Substitutions in a nanobody designed against a thioredoxin family protein

The target is a thioredoxin family protein from Pseudodesulfovibrio.

Target sequence: MVKNIDPGMFDLELRTQDRPMLVAFLKRNDRYRMQEQALDDVARRYSGRVRCFLFDADFLEAAMKRFMVRGTPTFLLFEQGRETGRIIGETDSDGLDELLHSVLRSEPPAA

Starting nanobody, numbered sequentially along the chain: QVQLVESGGGSVQAGGSLRLSCVASGDTSSIIAMGWFRQAPGKEREGVAALITGDGPTYYADSVKGRFTVSLDNAKNTVYLQMNSLKPEDTALYYCAAHSSKEVYKLRPKFFQYWGQGTQVTVSA

Modelled complex:
Amino acid sequence: MVKNIDPGMFDLELRTQDRPMLVAFLKRNDRYRMQEQALDDVARRYSGRVRCFLFDADFLEAAMKRFMVRGTPTFLLFEQGRETGRIIGETDSDGLDELLHSVLRSEPPAA
Amino acid sequence: QVQLVESGGGSVQAGGSLRLSCVASGDTSSIIAMGWFRQAPGKEREGVAALITGDGPTYYADSVKGRFTVSLDNAKNTVYLQMNSLKPEDTALYYCAAHSSKEVYKLRPKFFQYWGQGTQVTVSA
Repeated sequence: MVKNIDPGMFDLELRTQDRPMLVAFLKRNDRYRMQEQALDDVARRYSGRVRCFLFDADFLEAAMKRFMVRGTPTFLLFEQGRETGRIIGETDSDGLDELLHSVLRSEPPAA
Repeated sequence: QVQLVESGGGSVQAGGSLRLSCVASGDTSSIIAMGWFRQAPGKEREGVAALITGDGPTYYADSVKGRFTVSLDNAKNTVYLQMNSLKPEDTALYYCAAHSSKEVYKLRPKFFQYWGQGTQVTVSA
């Protein structure tokens, strides 16, 4: 399940967990529901392995500045207390799967 | 098409420094991420450092954090890797890489579309 997260809870979750965090920055517009659905799909698929959050709308602008997010939607992946990747722009569950690939299994680089 | 050309590799003693450069040419306006990868003999190619263009964040492998700095000169379309406090285990062929128009950014080779020819860095004890 995707939970809302504010700055205080984000700092706590980042500090206290060994599982990856996927955090979405979304504006409420006509595309919001499709992006929220993609996030929900991934949250269910990776339940227990990845923690998925939607950044609280009341804190969105401040958080975007903090994390160098220039626009929405944007999805950030945190591992071991630091950001390891992001998706800039609209995506679907396949795109989110690609971002999460290194969390779930390692794959050797292709030549 | 984007072309990447690395320079700045060489031999140095442990504790020394090197600065790698990578000049991008061609359709450079589409580039949204640039970075450095390396491959030692018998090992897989690994991510070293990368940045998101437009004053975006930087990413570093744990093994180089605090010692290496990635930066970009937009005016010259050039990404740099400043390597300080070099160790023998940093010995590798270093590749410049760039990524455009794709949604997913990870410090993994499969997510980068364009590659340079590589420049050798050798660190002796």

Every structure and outcome below comes from computational prediction, and none has been measured in an assay.

Step 1. The starting design, our first lead, receives P57A, K102N and K106H. Its Pro57, in CDR2, rests against target Met68 and Arg86. In CDR3, Lys102 has no consistent partner, while Lys106 forms a salt bridge with target Glu79, lies against Leu99 and hydrogen-bonds to Ser102. The combination is predicted to be harmful and is dropped. The variant cannot be placed reliably on the target, so there are no new contacts to read, and the loss cannot be assigned to any one substitution.

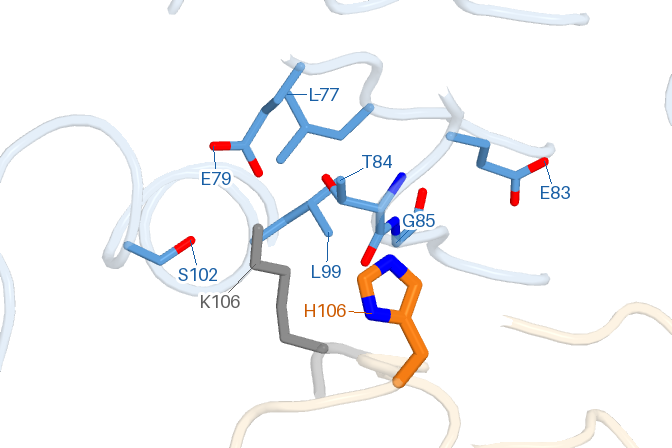
K106H near target Glu79, Leu99 and Ser102, with the variant laid onto the earlier design's pose; the old side chain is gray, the new one orange and the target's residues blue. Only one of the repeated predictions is pictured each time, with dashes for its possible hydrogen bonds; the text goes by what most predictions agree on, which may be fewer bonds.

Step 2. Y105H changes a CDR3 residue whose main chain hydrogen-bonds to the main chain of target Arg86. The variant comes out behind in the prediction, and the lead stays. Its binding mode is uncertain. Histidine could make the same backbone bond, so the contacts do not explain the result; perhaps this particular arrangement of the loop relies on the larger ring.

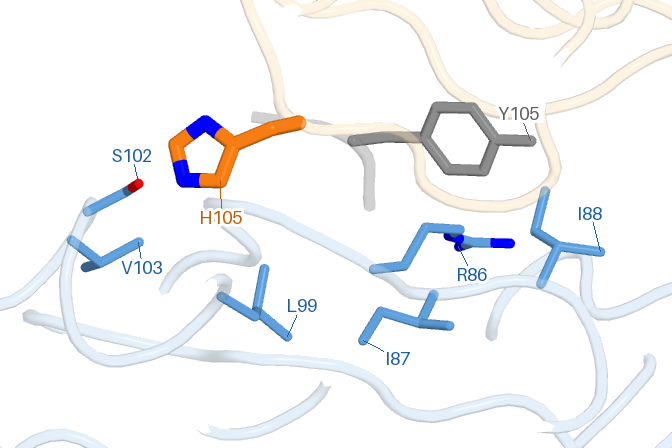
Y105H with target Arg86, Ile87, Ile88 and Leu99.

Step 3. D55E and Y59L in CDR2 come with F111P in CDR3. The nanobody's Asp55 has a backbone hydrogen bond with target Arg70. Its Tyr59 hydrogen-bonds to target Glu83 and Arg86 and lies against Glu83 and Thr84, and its Phe111 leans on target Glu98. The set is predicted to be deleterious and is not kept. No dependable complex emerges. Losing the flat ring at 59 could matter, but this step cannot separate that from the other changes.

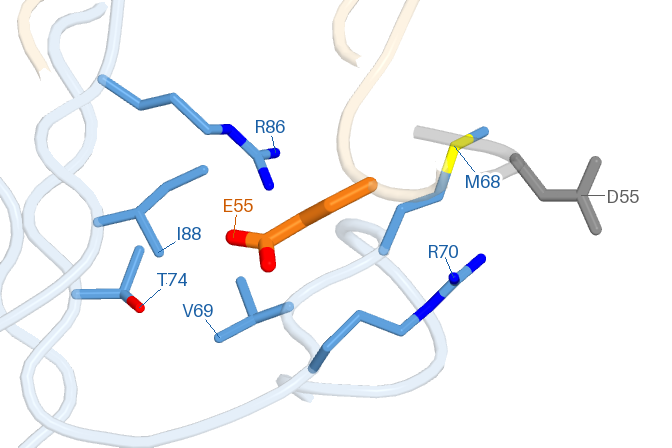
D55E near target Met68, Arg70 and Arg86, with the variant laid onto the earlier design's pose.

Step 4. Next are G56L, V104R and F111Y. In the lead, Gly56 of CDR2 grazes target Met68, Phe111 meets target Glu98, and Val104 of CDR3 nestles among target Ile87, Gly95, Glu98 and Leu99. The prediction puts this variant behind, so the lead is unchanged. Its position on the target is unresolved. Trading a compact, branched valine for a long, flexible arginine may unsettle CDR3, though either accompanying substitution could contribute.

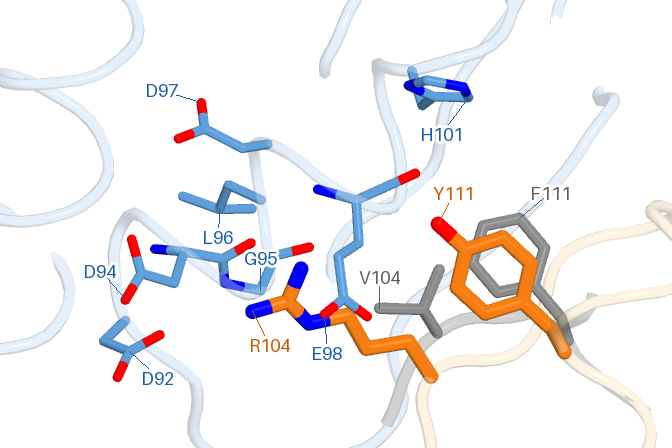
V104R and F111Y near target Asp94, Gly95, Glu98 and His101, with the variant laid onto the earlier design's pose.

Step 5. L107N replaces a CDR3 leucine that only brushes target Thr84. It is predicted to be damaging and is discarded. The variant has no well-defined placement, and so marginal a contact hardly accounts for that. The leucine may instead support the loop from within the nanobody, a job for which a polar amide would be less suited.

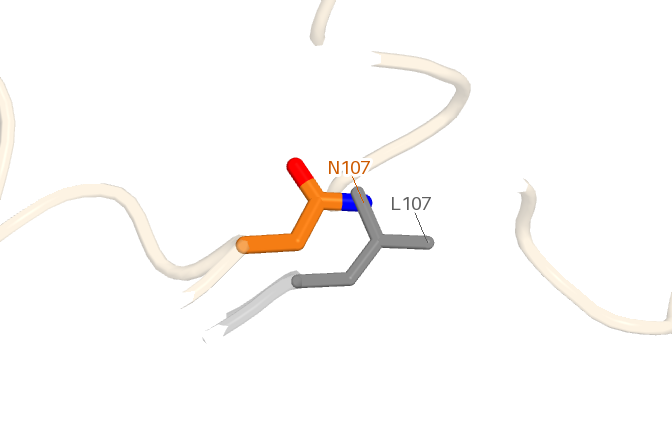
L107N, with no target residue close enough to be drawn.

Step 6. P57L, on its own, alters the CDR2 proline lying against target Met68 and Arg86. The substitution is predicted to be harmful, and proline stays. Again the complex is too uncertain to interpret. Leucine offers ample nonpolar surface, so I suspect that what matters is the proline's compact shape or the restraint its ring places on the backbone.

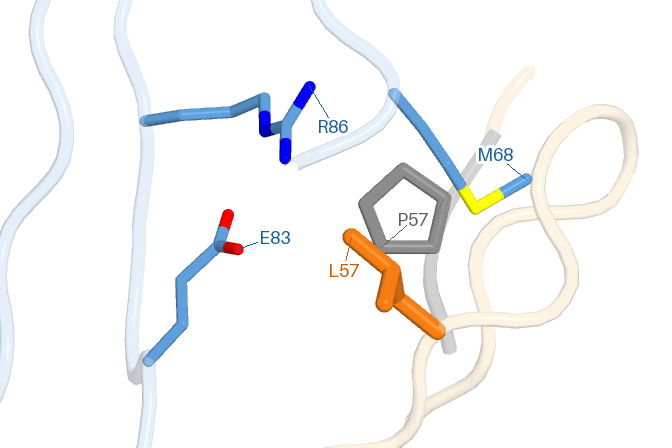
P57L with target Met68, Glu83 and Arg86.

Step 7. G56V, R108G and F111W are made together. The nanobody's Gly56 and its CDR3 Arg108 have only glancing contact with target Met68 and Ser102, respectively, and Phe111 rests on target Glu98. The trio comes out behind in the prediction and is set aside. No trustworthy pose results. Glycine often permits turns that other residues strain, and both variants replacing Gly56 have lost ground, but neither isolates it.

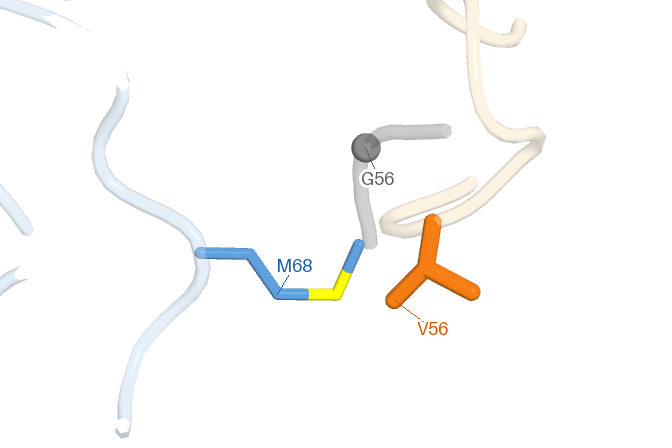
G56V beside target Met68.

Step 8. K106R, R108P and F111L all fall in CDR3. They replace the lysine that engages target Glu79, Leu99 and Ser102, the arginine at the edge of target Ser102, and the phenylalanine on target Glu98. Together they are predicted to be deleterious, leaving the starting design as the current lead. The variant finds no reliable seat on the target. Keeping a positive charge at 106 is not sufficient in this combination, where the new proline might also bend the loop unfavorably.

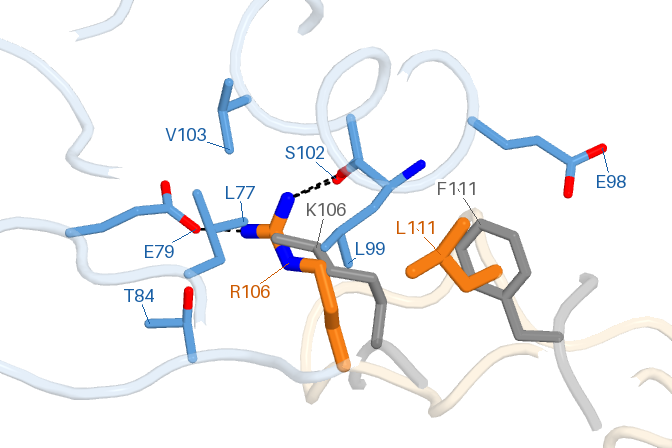
K106R and F111L with target Glu79, Glu98, Leu99 and Ser102.

Step 9. This step combines G54R, E103I and K106H. In CDR2, Gly54 has a backbone hydrogen bond with target Arg70. In CDR3, Glu103 skims target Arg86, Ile87, Ile88, Glu90 and Thr91, and Lys106 is salt-bridged to target Glu79 while touching Leu99 and Ser102. The combination is predicted to be strongly beneficial and becomes the current lead. The pose shifts. The nanobody's Ile103 now occupies the site formed by target Ile87, Gly95, Glu98 and Leu99, while its Val104 gives up Ile87 and Leu99. His106 lies along the target strand from Glu83 to Arg86, hydrogen-bonding to Glu83 and pairing backbones with Thr84. The nanobody's Lys102 gains contact with target Ile87, a main-chain pairing with Ile88 and a hydrogen bond to the backbone of Glu90. Meanwhile its Arg54 scarcely reaches target Arg70, and its Tyr59 leaves target Thr84. CDR3 appears to have slipped into a new register that pairs more extensively with the strand. Isoleucine plausibly suits the largely nonpolar site better than glutamate would, but no substitution can take sole credit, and K106H was also part of the losing set in step 1.

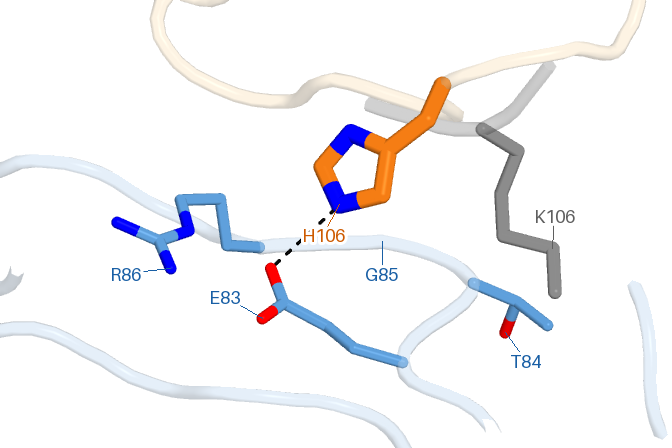
K106H with target Glu83, Thr84, Gly85 and Arg86, with the old binder laid onto the new pose.

Step 10. Y59F removes the hydroxyl from the CDR2 tyrosine, which in the current lead hydrogen-bonds to target Glu83 and Arg86 and lies against Glu83. This is predicted to be advantageous and is carried forward. Phe59 keeps the ring contact with Glu83 and loses the hydrogen bonds. A hydroxyl must shed water to enter an interface, and these bonds may not have repaid that cost, although the contacts alone do not explain the gain.

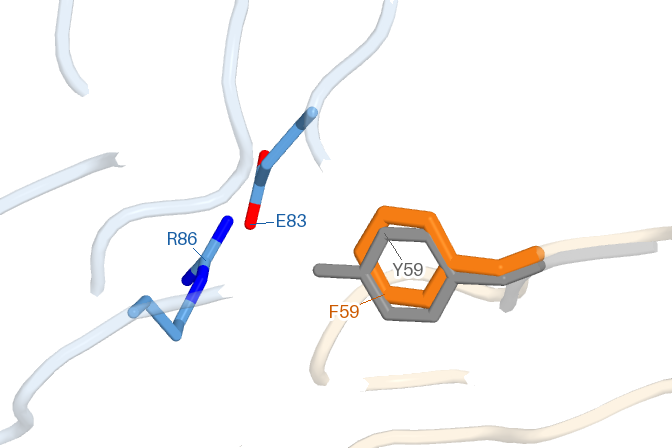
Y59F with target Glu83 and Arg86.

Step 11. P57M, F59Y and F111Y are applied to the new lead. Its Pro57 still touches target Met68 and Arg86, Phe59 rests on target Glu83, and Phe111 now sits against target Ser102. The variant comes out far behind in the prediction and is rejected. It cannot be positioned with confidence. It both reverses the previous gain and removes a proline whose replacement was costly in step 6, so either or both may contribute; the part played by Tyr111 is unknown.

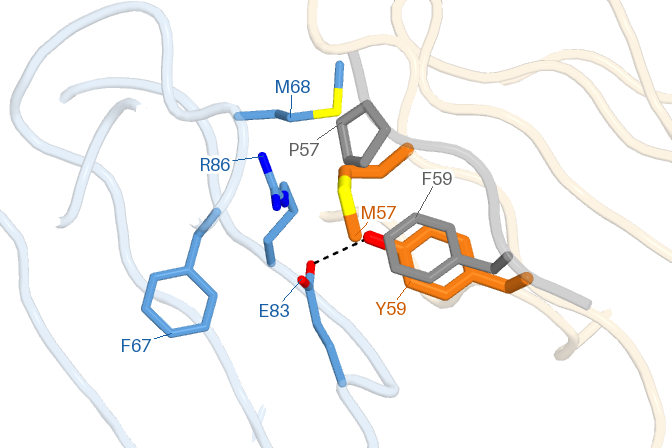
P57M and F59Y with target Phe67, Met68, Glu83 and Arg86.

Step 12. I103R changes the CDR3 isoleucine seated among target Ile87, Gly95, Glu98 and Leu99. The substitution is predicted to be neutral, and the lead keeps isoleucine. Arg103 retains contact with Ile87, Glu98 and Leu99, loses Gly95, and forms a salt bridge with Glu98. Its aliphatic stem probably stands in for isoleucine while the charged tip reaches the acidic rim of the site, making a roughly even trade.

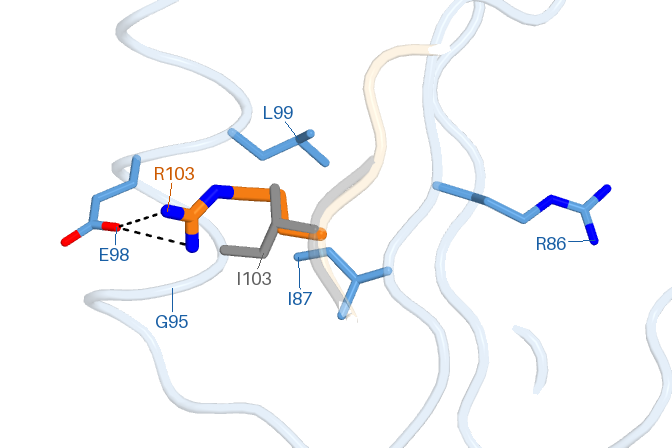
I103R with target Ile87, Gly95, Glu98 and Leu99.

Step 13. F111P replaces the CDR3 ring that rests on target Ser102. It is predicted to be tolerated, with no real gain, and is not adopted. Pro111 has no persistent target contact. Elsewhere, the nanobody's Ile52 picks up target Arg86 and Ile88, and its Arg108 hydrogen-bonds to the backbone of target Ser102. The phenylalanine seems dispensable in this pose, perhaps because these small adjustments compensate.

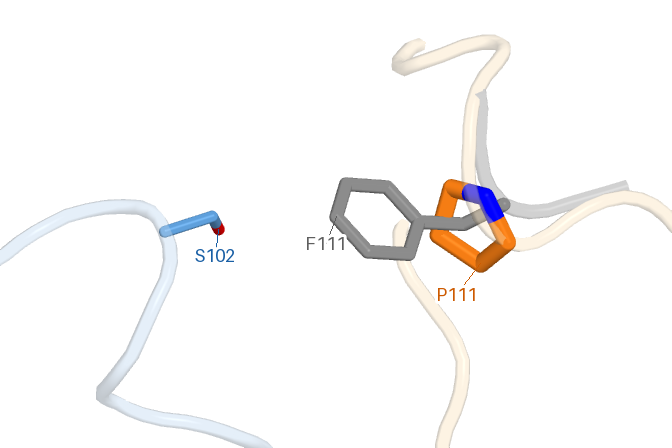
F111P near target Ser102.

Step 14. R108S shortens a CDR3 arginine that, in the current lead, forms a salt bridge with target Glu79. The change is predicted to be harmless but no improvement, so arginine remains. Ser108 makes no lasting contact, and the nanobody's Ile52 gains one with target Arg86. The salt bridge seems to contribute little, as is common for charge pairs that water can readily solvate.

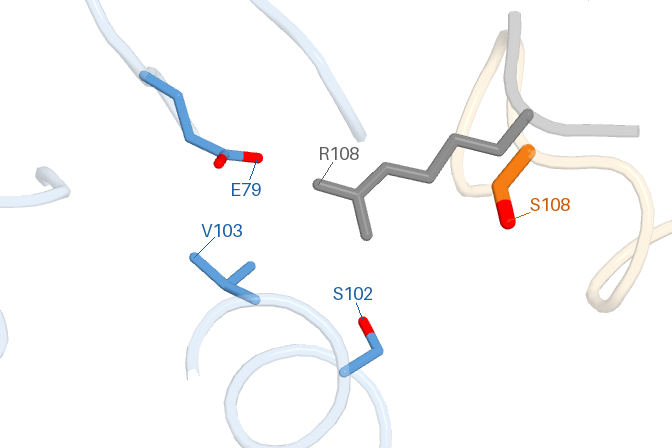
R108S with target Glu79, Ser102 and Val103.

Step 15. H106N acts on the CDR3 histidine that lies along target Glu83, Thr84, Gly85 and Arg86, hydrogen-bonding to Glu83 and to the main chain of Thr84. It is predicted to be severely damaging, and histidine is retained. Asn106 preserves the backbone pairing and contact with Thr84 but loses the rest. In this register the imidazole itself appears important, probably because it both covers the strand and reaches Glu83, which the smaller amide does not.

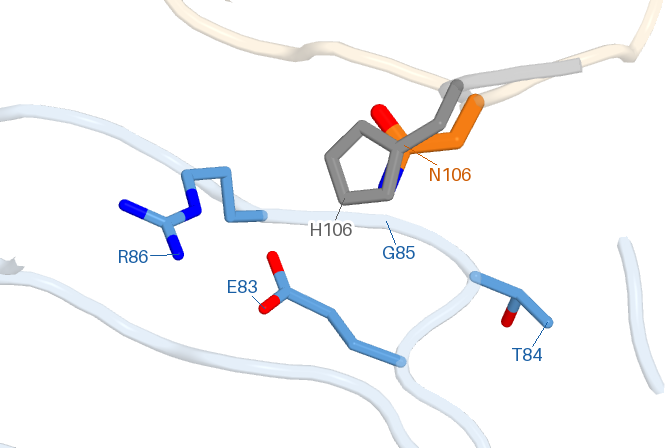
H106N with target Glu83, Thr84, Gly85 and Arg86.

Step 16. V104E alters the CDR3 valine that now pairs its main chain with target Arg86, as Tyr105 did in the starting design. The prediction places the variant far behind, and the lead stands. Glu104 makes the same backbone bond and gains no salt bridge with the arginine, so the contacts leave the loss unexplained. Valine's preference for extended structure may help hold the loop against the strand, which would also fit the result with arginine in step 4.

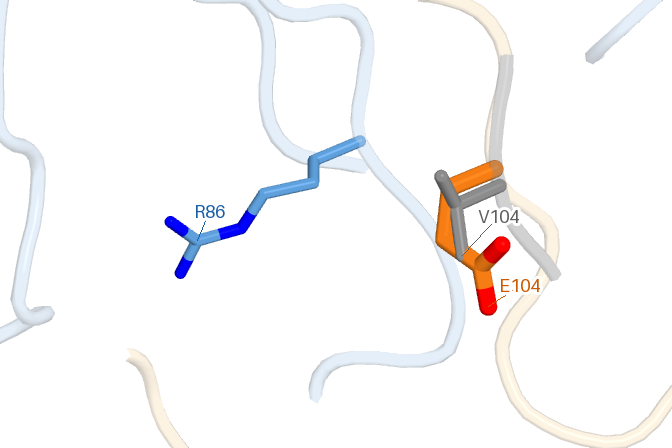
V104E with target Arg86.

Step 17. P57V replaces the CDR2 proline that touches target Met68 and Arg86. It is predicted to be deleterious and is not kept. Val57 holds on to Met68 but loses Arg86. The nanobody's Asp55 gains a salt bridge with target Arg86 and a hydrogen bond to the backbone of Arg70, without making up the difference. Since leucine also lost ground alone, as did alanine and methionine in combinations, the likely requirement is proline's ring and rigidity rather than hydrophobicity as such.

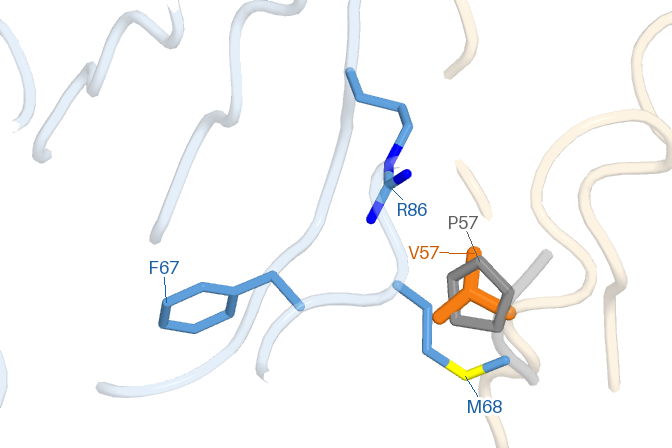
P57V with target Phe67, Met68 and Arg86.

Step 18. R54W, F59Y and I103W are tried together. The lead's Arg54 is only just in reach of target Arg70, Phe59 lies on target Glu83, and Ile103 fills the site of target Ile87, Gly95, Glu98 and Leu99. The set is predicted to be very harmful and is dropped. Trp54 gains a backbone hydrogen bond with Arg70 and rests against Arg70 and Ile88, and Tyr59 recovers its hydrogen bond to Glu83. Trp103 keeps Ile87 and Leu99 but loses Gly95 and Glu98. The indole may be too broad for that site, yet the restored hydroxyl is also suspect, and the effects cannot be separated.

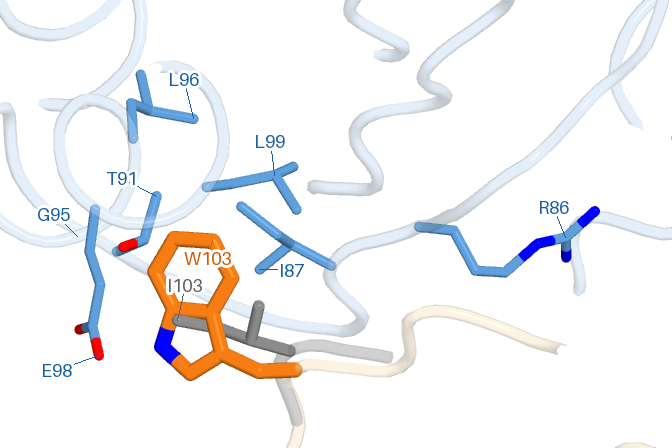
I103W with target Ile87, Gly95, Glu98 and Leu99.

Step 19. Y105H, the substitution of step 2, is now made in the current lead. Here the CDR3 tyrosine hydrogen-bonds to the backbone of target Glu98 and Leu99 and lies against Leu99 and Ser102. The variant comes out ahead in the prediction and becomes the lead. His105 keeps those hydrogen bonds and the Leu99 contact but releases Ser102, while the nanobody's Ile52 gains target Arg86. The shorter ring may fit more comfortably against the helix. The contrast with step 2 probably reflects the change of register, which has given this position different partners.

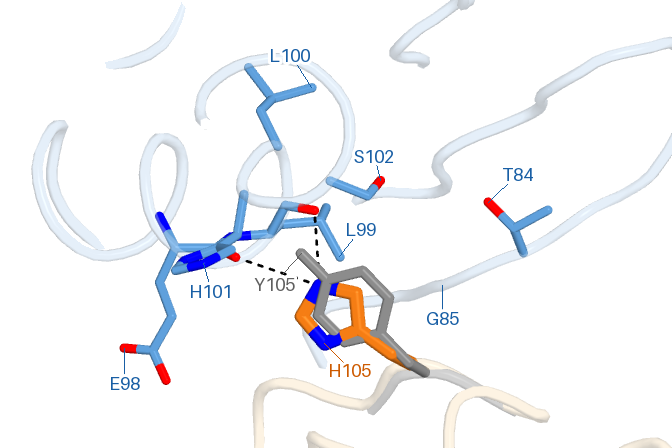
Y105H with target Glu98, Leu99 and Ser102.

The best design overall is the one from step 19, carrying G54R, Y59F, E103I, Y105H and K106H. It comes out far ahead of the start in the prediction, and its modelled interface is confident.

Final nanobody: QVQLVESGGGSVQAGGSLRLSCVASGDTSSIIAMGWFRQAPGKEREGVAALITRDGPTFYADSVKGRFTVSLDNAKNTVYLQMNSLKPEDTALYYCAAHSSKIVHHLRPKFFQYWGQGTQVTVSA

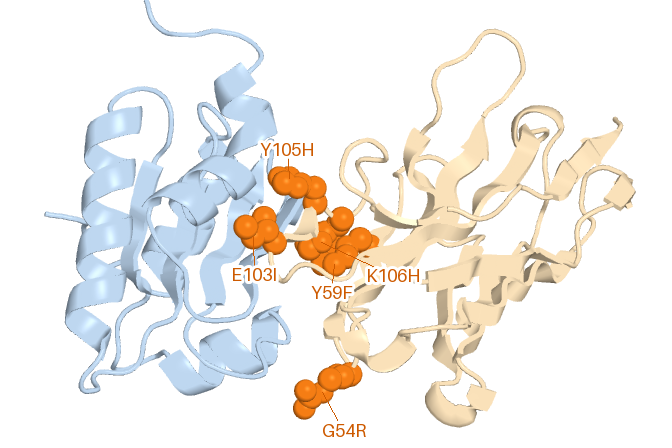
The whole final complex, with the target pale blue, the nanobody pale orange and the side chains that differ from the start as orange spheres.

The predictions favor a binder that runs CDR3 along the target strand, with main-chain bonds from nanobody positions 102, 104 and 106 to target Ile88, Arg86 and Thr84, respectively. Within that register they favor valine at 104 and histidine at 106, whose ring covers the strand and hydrogen-bonds to target Glu83. Position 103 needs an aliphatic surface for the site formed by target Ile87, Gly95, Glu98 and Leu99, supplied about equally well by isoleucine or arginine. At 105, histidine is preferred to tyrosine for bonding to the helix backbone at target Glu98 and Leu99, but only in the shifted pose.

In CDR2, the predictions favor Pro57 against target Met68 and Arg86, and Phe59 against target Glu83. The nanobody's Asp55 hydrogen bond with target Arg70 and its framework Asp62 salt bridge with target Arg82 persist, though neither is tested alone. Positions 108 and 111 look permissive. The changes to avoid are replacing Pro57, restoring the hydroxyl at 59, and putting glutamate at 104 or asparagine at 106. Asparagine at 107 is disfavored in the starting pose, and tryptophan at 103 is doubtful, though seen only in combination. Extra hydrogen bonds and salt bridges do not by themselves improve predicted binding here; the fit of CDR3 along the strand appears to matter more.